Scientist: The target is a lipocalin-like protein from Nocardiaceae, possibly one domain of it: MSEPSSIIGTWFHSYEEDTDTARVYRPRGFPFPRSRGRPGFEFRQDGTYVEYDGGPDDRGRARVGQWQDLGDGRVRTVLPEADPTPHVRTVLSVDDEVLTLDGP

The starting binder is a nanobody: QLQLQESGPGLVKPSETLSLTCTVSGGSINTLVYSWGWIRQPPGKGLEWIGHILGNFRPSYNPSLENRVTISVDTSKNQFSLKLSSVTAADTAVYYCARLFGRLRYFDHRGQGTLVTVSS

A model of the two together, with the target as the first chain:
């Protein structure tokens, strides 16, 4: 049986899978190819948002902010000490293996 | 305070479709955080997971039932629904709607349950 879907958890950018319209993210433990940096983020149930810059050897810095579920598949994130500009993204799909957000 | 309430007929004839609605108050079903689902308990047996849905994304179903089950959402009414087709006496059970976290056996809120009897 599959587990219930949710965006709660940690997601790492699988930029190898990106398309012109979507950015693809994979959960912790996904067998990524070796890379120089793999940025990611975490959505926590209490509204905490953490952004990982993907530094060398997974030793990158974490920046902490907030996220808000806006409904209809939209999320707002803010990192007030690093970049106070809020960002709104649309979830295109999500399951226990992949999260896809709208892209550039 | 979050509340879930099942509604629908308590008696369904064999071969017909069982149809239930869950009305949610005190929280929005249009969320990316929690899934909404249906579980049932046949008399004298354990809980069985029927399926769940996150927001209005594609539902996930118990493989043993997937050919007969449809779960849908009406965000404007803050309701989600169960349809189970071609019922038999084996589908007699107490049906619960629930808010789900993680695996199927971990739910943090459920309704009081409604008995659905399949009988001629």
């Amino acid at each position: 049986m599959s587990e219930p879907s949710s965006i709660i958890g940690t997601w790492f950018h699988s930029y190898e899978e990106d398309t012109d319209t979507a950015r693809v993210y994979r959960p912790r433990g996904f067998p990524f190819p070796r890379s120089r940096g793999r940025p990611g983020f975490e959505f926590r149930q209490d509204g905490t948002y953490v952004e990982y810059d993907g530094g060398p050897d997974d030793r990158g810095r974490a920046r902490v902010g907030q996220w808000q579920d806006l409904g209809d598949g939209r999320v707002r994130t803010v990192l007030p000490e690093a970049d106070p500009t809020p960002h709104v993204r649309t979830v295109l799909s999500v399951d226990d293996e992949v999260l896809t957000l709208d892209g550039p | 305070q979050l509340q879930l309430q099942e509604s629908g007929p308590g008696l369904v004839k064999p071969s017909e479709t069982l149809s239930l609605t869950c009305t949610v108050s005190g929280g929005s079903i249009n969320t990316l955080v929690y899934s909404w689902g249906w579980i049932r308990q046949p008399p004298g047996k354990g809980l069985e997971w029927i399926g769940h849905i996150l927001g209005n994304f594609r539902p996930s179903y118990n493989p043993s039932l997937e050919n007969r089950v449809t779960i849908s959402v009406d965000t404007s009414k803050n309701q989600f629904s169960l349809k189970l087709s071609s019922v038999t006496a084996a589908d007699t059970a107490v049906y619960y709607c629930a808010r789900l976290f993680g695996r199927l056996r971990y739910f943090d809120h459920r309704g009081q349950g409604t008995l659905v009897t399949v009988s001629s």

Where do they meet?

Colleague: Numbering each chain sequentially, the site joins the target's N-terminal loop with patches around D69 and V91. In the binder's CDR1, N30 through S35 supply hydrogen bonds and hydrophobic packing, and CDR2 packs alongside. All the complexes are computed models, so every outcome is a prediction rather than a measurement.

Scientist: The first candidate has F57L and L104I. In CDR2, F57 lies against target V91 through V94, while L104 in CDR3 has no stable contact. What happens?

Colleague: Predicted affinity increases, and this becomes the parent sequence. L57 keeps only target V91, I104 grazes target E3 and P4, and binder N56 gains target D72. These contacts don't clearly explain the improvement.

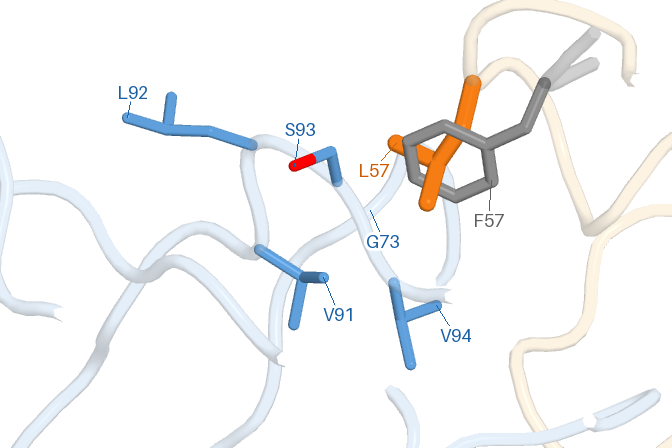
F57L near target V91 through V94, with the old side chain gray, the new one orange and target residues blue. Only one of the repeated predictions is pictured each time, with dashes for its possible hydrogen bonds; the text counts only contacts that most of the models share.

Scientist: What about N56T, S60K and I104L? N56 rests on target D72, S60 has no stable partner, and I104 has those glancing contacts.

Colleague: The modelled interaction gets much stronger, and all three changes carry forward. K60 forms a salt bridge with target D95, T56 brushes target D72 and G73, L104 loses contact, and binder Y106 reaches target M1. Charge pairing plausibly helps, though no change is isolated.

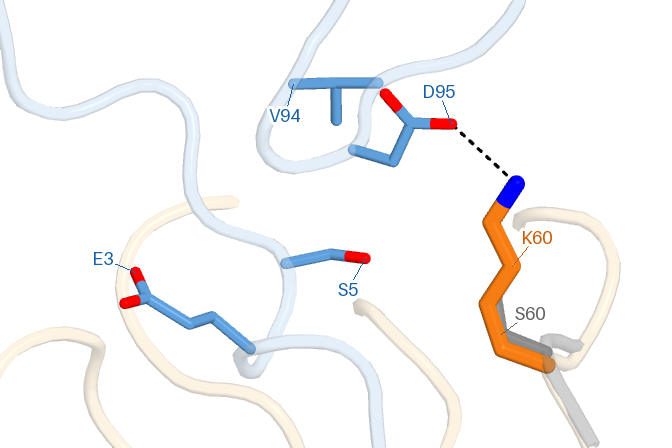
S60K near target E3, S5, V94 and D95.

Scientist: And N30A with L100Y? N30 packs against target G71 and hydrogen-bonds to target D72's backbone and side chain. L100 touches target P4.

Colleague: Predicted affinity decreases sharply, so the parent sequence stays. Both positions keep their packing partners, but alanine's methyl group cannot make those hydrogen bonds, which probably contributes.

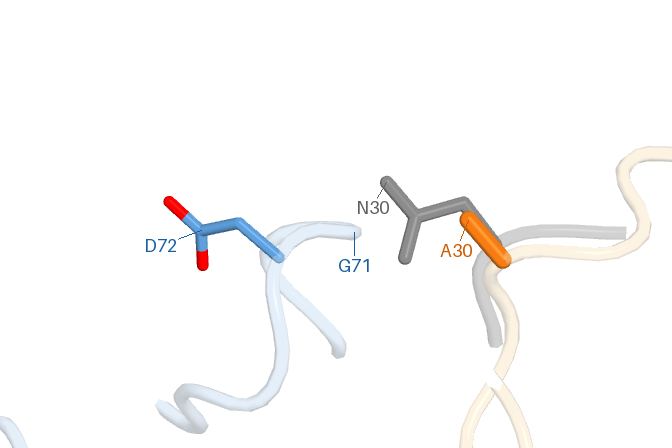
N30A beside target G71 and D72.

Scientist: How do S35D and R105K fare? S35 hydrogen-bonds to the backbone of target S5, and R105 forms a salt bridge with target E3.

Colleague: They are expected to reduce affinity greatly. The binder cannot be placed reliably, so its new contacts are unknown. Aspartate may fit poorly where a small, neutral hydroxyl meets backbone, but either change could matter.

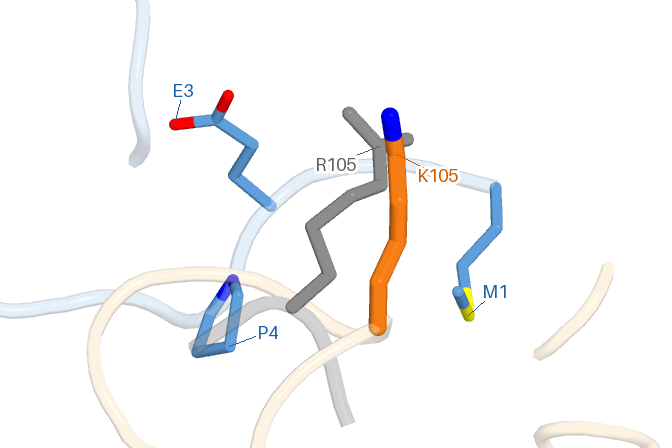
R105K overlaid on the parent's pose, near target M1, E3 and P4.

Scientist: What of L32N alone? L32 nestles against target I7, G73 and V91, and its backbone hydrogen-bonds to target I7 and D69.

Colleague: The modelled interaction gets far weaker, again without a trustworthy arrangement. A polar amide is probably a poor substitute for leucine among these hydrophobic side chains.

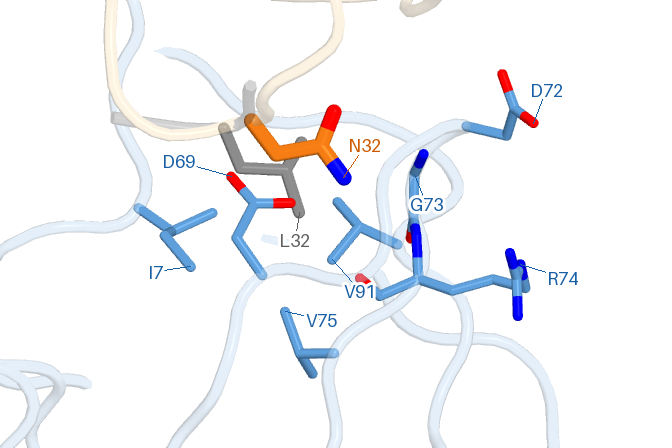
L32N overlaid on the parent's pose, near target I7, D69, G73 and V91.

Scientist: Suppose the change is N30T, at the asparagine that contacts target G71 and D72?

Colleague: Predicted affinity decreases. T30 packs against target G71 and hydrogen-bonds to its backbone, but that apparently cannot make up for losing the bonds to target D72.

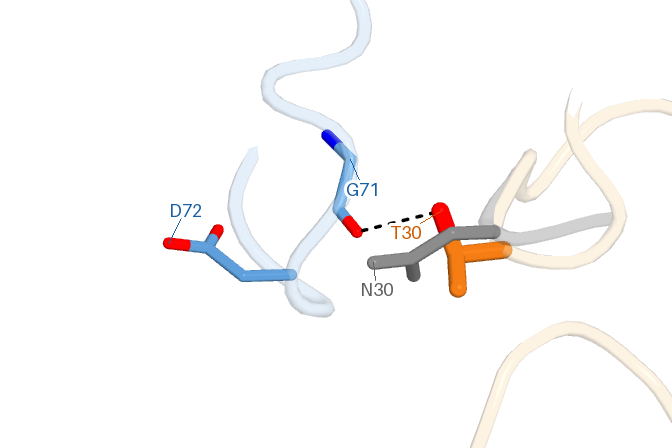
N30T beside target G71 and D72.

Scientist: What if N30S, at that same position, accompanies F101D, where the CDR3 ring rests on target I8?

Colleague: A large decrease in affinity is predicted. S30 only skims target D69 and G71, and D101 just reaches target P4. Losing hydrogen bonds and hydrophobic packing together likely outweighs the contacts gained elsewhere.

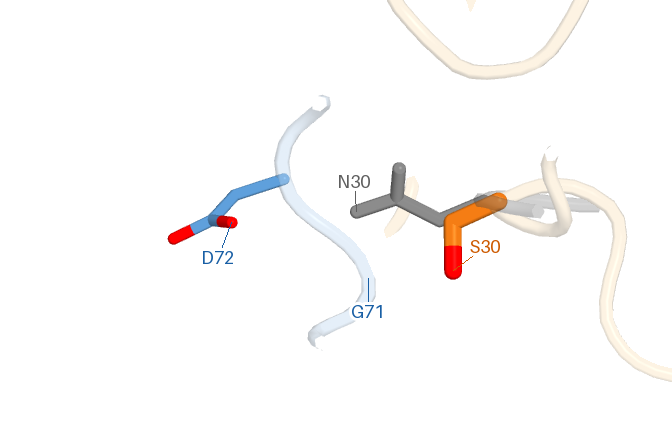
N30S beside target G71 and D72.

Scientist: How about I29V, N30S and L100I? I29 has no stable target contact, N30 bonds to target D72, and L100 meets target P4.

Colleague: This candidate is expected to reduce affinity substantially. V29 stays off the target and I100 keeps target P4. S30 bonds to target G71's backbone instead of D72, which makes it the likeliest cause.

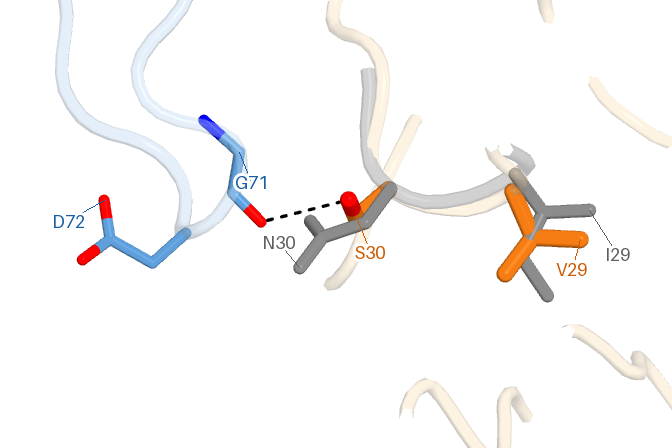
N30S and I29V, with target G71 and D72.

Scientist: And N30S with F101N and Y106T? The old residues contact target G71 and D72, I8, and M1, respectively.

Colleague: The modelled interaction gets much weaker. S30 holds only target G71, while N101 and T106 have no lasting contacts. The smaller polar side chains probably cannot cover the surfaces the rings cover.

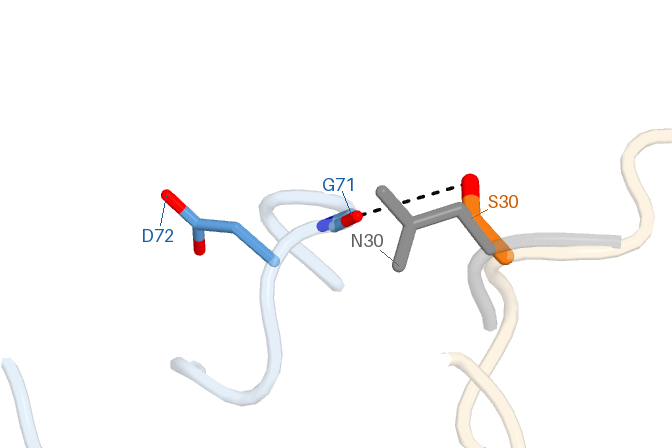
N30S near target G71 and D72.

Scientist: What does N30S do by itself, at that contact with target G71 and D72?

Colleague: Predicted affinity decreases steeply, even without other changes. S30 only grazes target D69, G71 and D72. Alanine, threonine and serine all lose the bonds to target D72, suggesting that the reach and geometry of asparagine's amide matter.

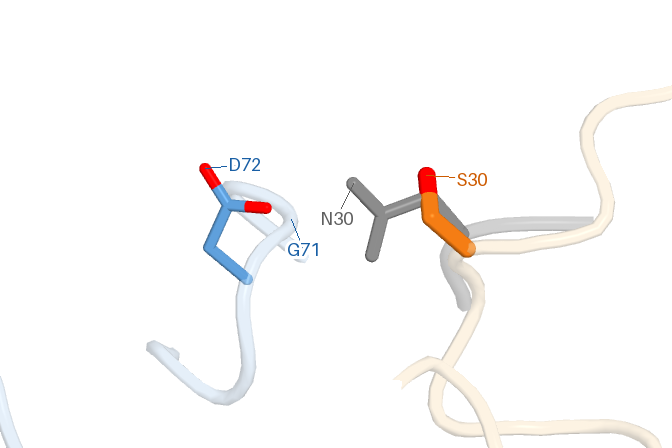
N30S with target G71 and D72.

Scientist: And I29V by itself, at a CDR1 position without a stable target contact?

Colleague: It is expected to enhance affinity, and it joins the parent sequence. V29 still has no target partner, although binder K60 now also packs against target D95. The smaller side chain may help the loop settle, but the contacts don't establish that.

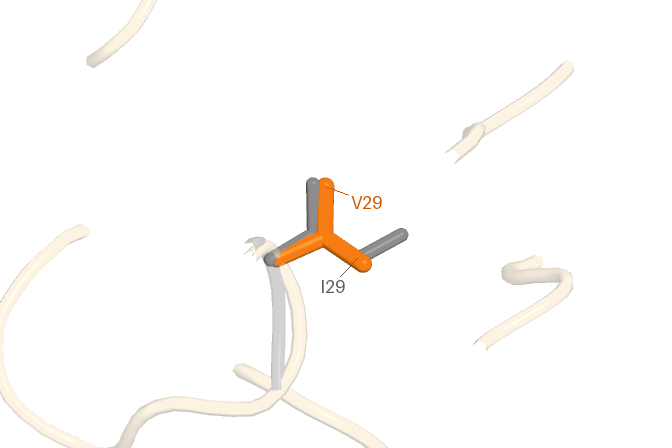
I29V, with no target residue close enough to draw.

Scientist: Consider S35R, F101L and L104I. S35 bonds to target S5, F101 now covers target S6, I8 and Q45, and L104 brushes target E3. What follows?

Colleague: Predicted affinity decreases greatly. R35 touches target S5 without the hydrogen bond, L101 loses contact, and I104 packs against target E3. Binder L54, K60 and L100 also lose packing, perhaps because bulky arginine displaces its surroundings.

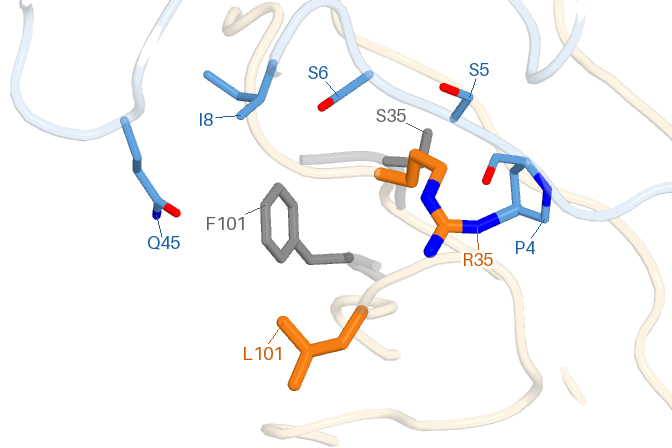
F101L and S35R near target P4, S5, S6, I8 and Q45.

Scientist: What about L32W, T56D and K60L? L32 sits against target I7, G73 and V91, T56 skims target D72 and G73, and K60 pairs with target D95.

Colleague: The modelled interaction gets far weaker, with no dependable placement. Tryptophan may be too large, aspartate may repel target D72, and leucine cannot form a salt bridge. Their effects cannot be separated.

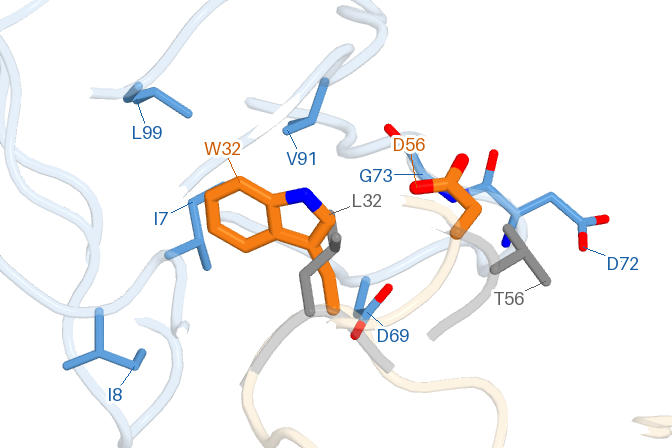
L32W and T56D overlaid on the parent's pose, near target I7, D72, G73 and V91.

Scientist: How does F101D fare alone, replacing the ring on target S6, I8 and Q45?

Colleague: It is expected to reduce affinity. D101 makes only a glancing contact with target P4. Binder V33 picks up target Q45, but that seems insufficient to replace the ring's broad nonpolar surface.

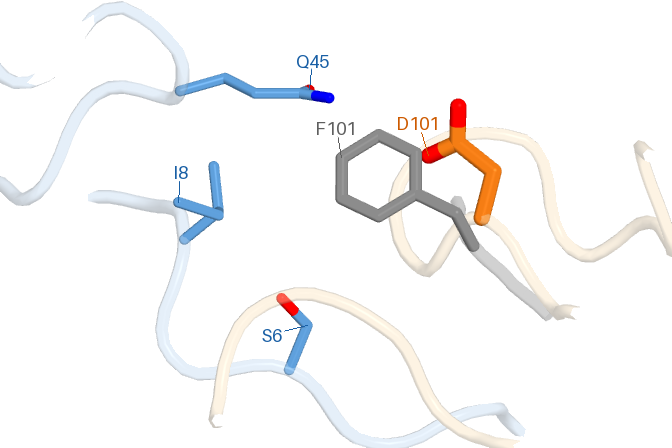
F101D near target S6, I8 and Q45.

Scientist: And V33L, S35A and G102F? V33 packs against target I8 and W67, and its backbone bonds to target S6. S35 bonds to target S5, and G102 grazes target P4.

Colleague: Predicted affinity decreases markedly. L33 keeps its packing, but both hydrogen bonds disappear, and F102 still only grazes target P4. Binder H52, L54 and L100 lose packing too, suggesting a poorer fit along the target's N-terminal loop.

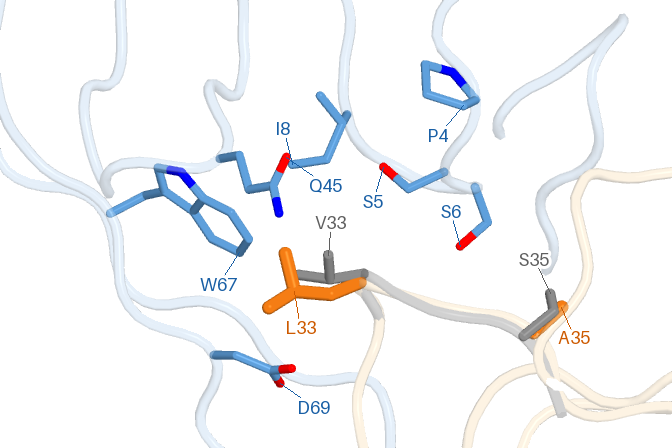
V33L and S35A near target S5, S6, I8 and W67.

Scientist: What happens with L54Q, G102Y and R105Y? L54 lies on target S5 and S6, while G102 and R105 lightly touch target P4 and M1, respectively.

Colleague: The modelled interaction gets much weaker. Q54 hydrogen-bonds to target S5, Y102 skims target P4 and D96, and Y105 rests on target E3. However, binder positions 52, 54 and 57 lose packing against target P4, S6 and S93, respectively, which may outweigh the new bond.

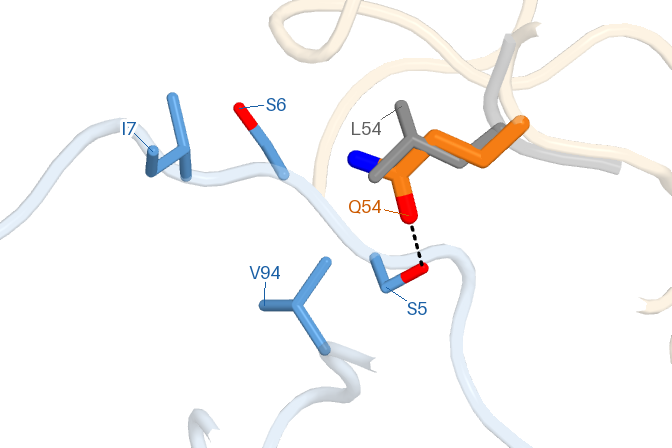
L54Q near target S5, S6, I7 and V94.

Scientist: How about L32N, V33L and R103K? L32 packs against target I7, G73 and V91, V33 against target I8 and W67, and R103 brushes target E3.

Colleague: They are expected to reduce affinity severely, and no reliable complex emerges. L32N alone behaves similarly, so it could account for the result without help from the other changes.

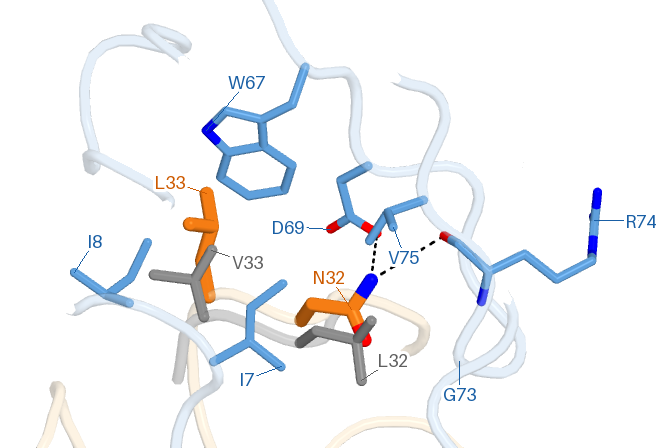
L32N and V33L overlaid on the parent's pose, near target I7, I8, W67 and D69.

Scientist: Which candidate ranks best overall?

Colleague: The one carrying I29V, N56T, F57L and S60K, with predicted affinity far above the start: QLQLQESGPGLVKPSETLSLTCTVSGGSVNTLVYSWGWIRQPPGKGLEWIGHILGTLRPKYNPSLENRVTISVDTSKNQFSLKLSSVTAADTAVYYCARLFGRLRYFDHRGQGTLVTVSS

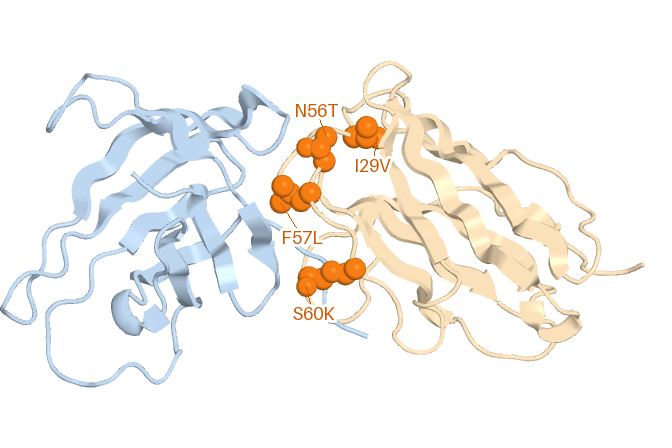
The whole final complex, with the target pale blue, the binder pale orange and side chains that differ from the start as orange spheres.

Scientist: So what does this target want from a binder?

Colleague: The predictions favor a closely fitted CDR1. That means asparagine at 30 for target D72, leucine at 32 for target I7 and V91, valine at 33 for target I8 and W67, and a small hydroxyl at 35 for target S5's backbone. Binder T31 and Y34 add hydrogen bonds to target D69 and Q45, though neither is varied.

Around that core, they favor an aromatic ring at 101 against target I8, a positive charge at 60 facing target D95, valine at 29, and retained packing from binder H52, L54 and L100 along the target's N-terminal loop. The evidence is clearest at 29, 30, 32 and 101, where single changes isolate the effect.

They argue against shortening the side chain at 30, making 32 polar or making 101 acidic. Less certainly, they also disfavor extra bulk at 32 and bulk or charge at 35.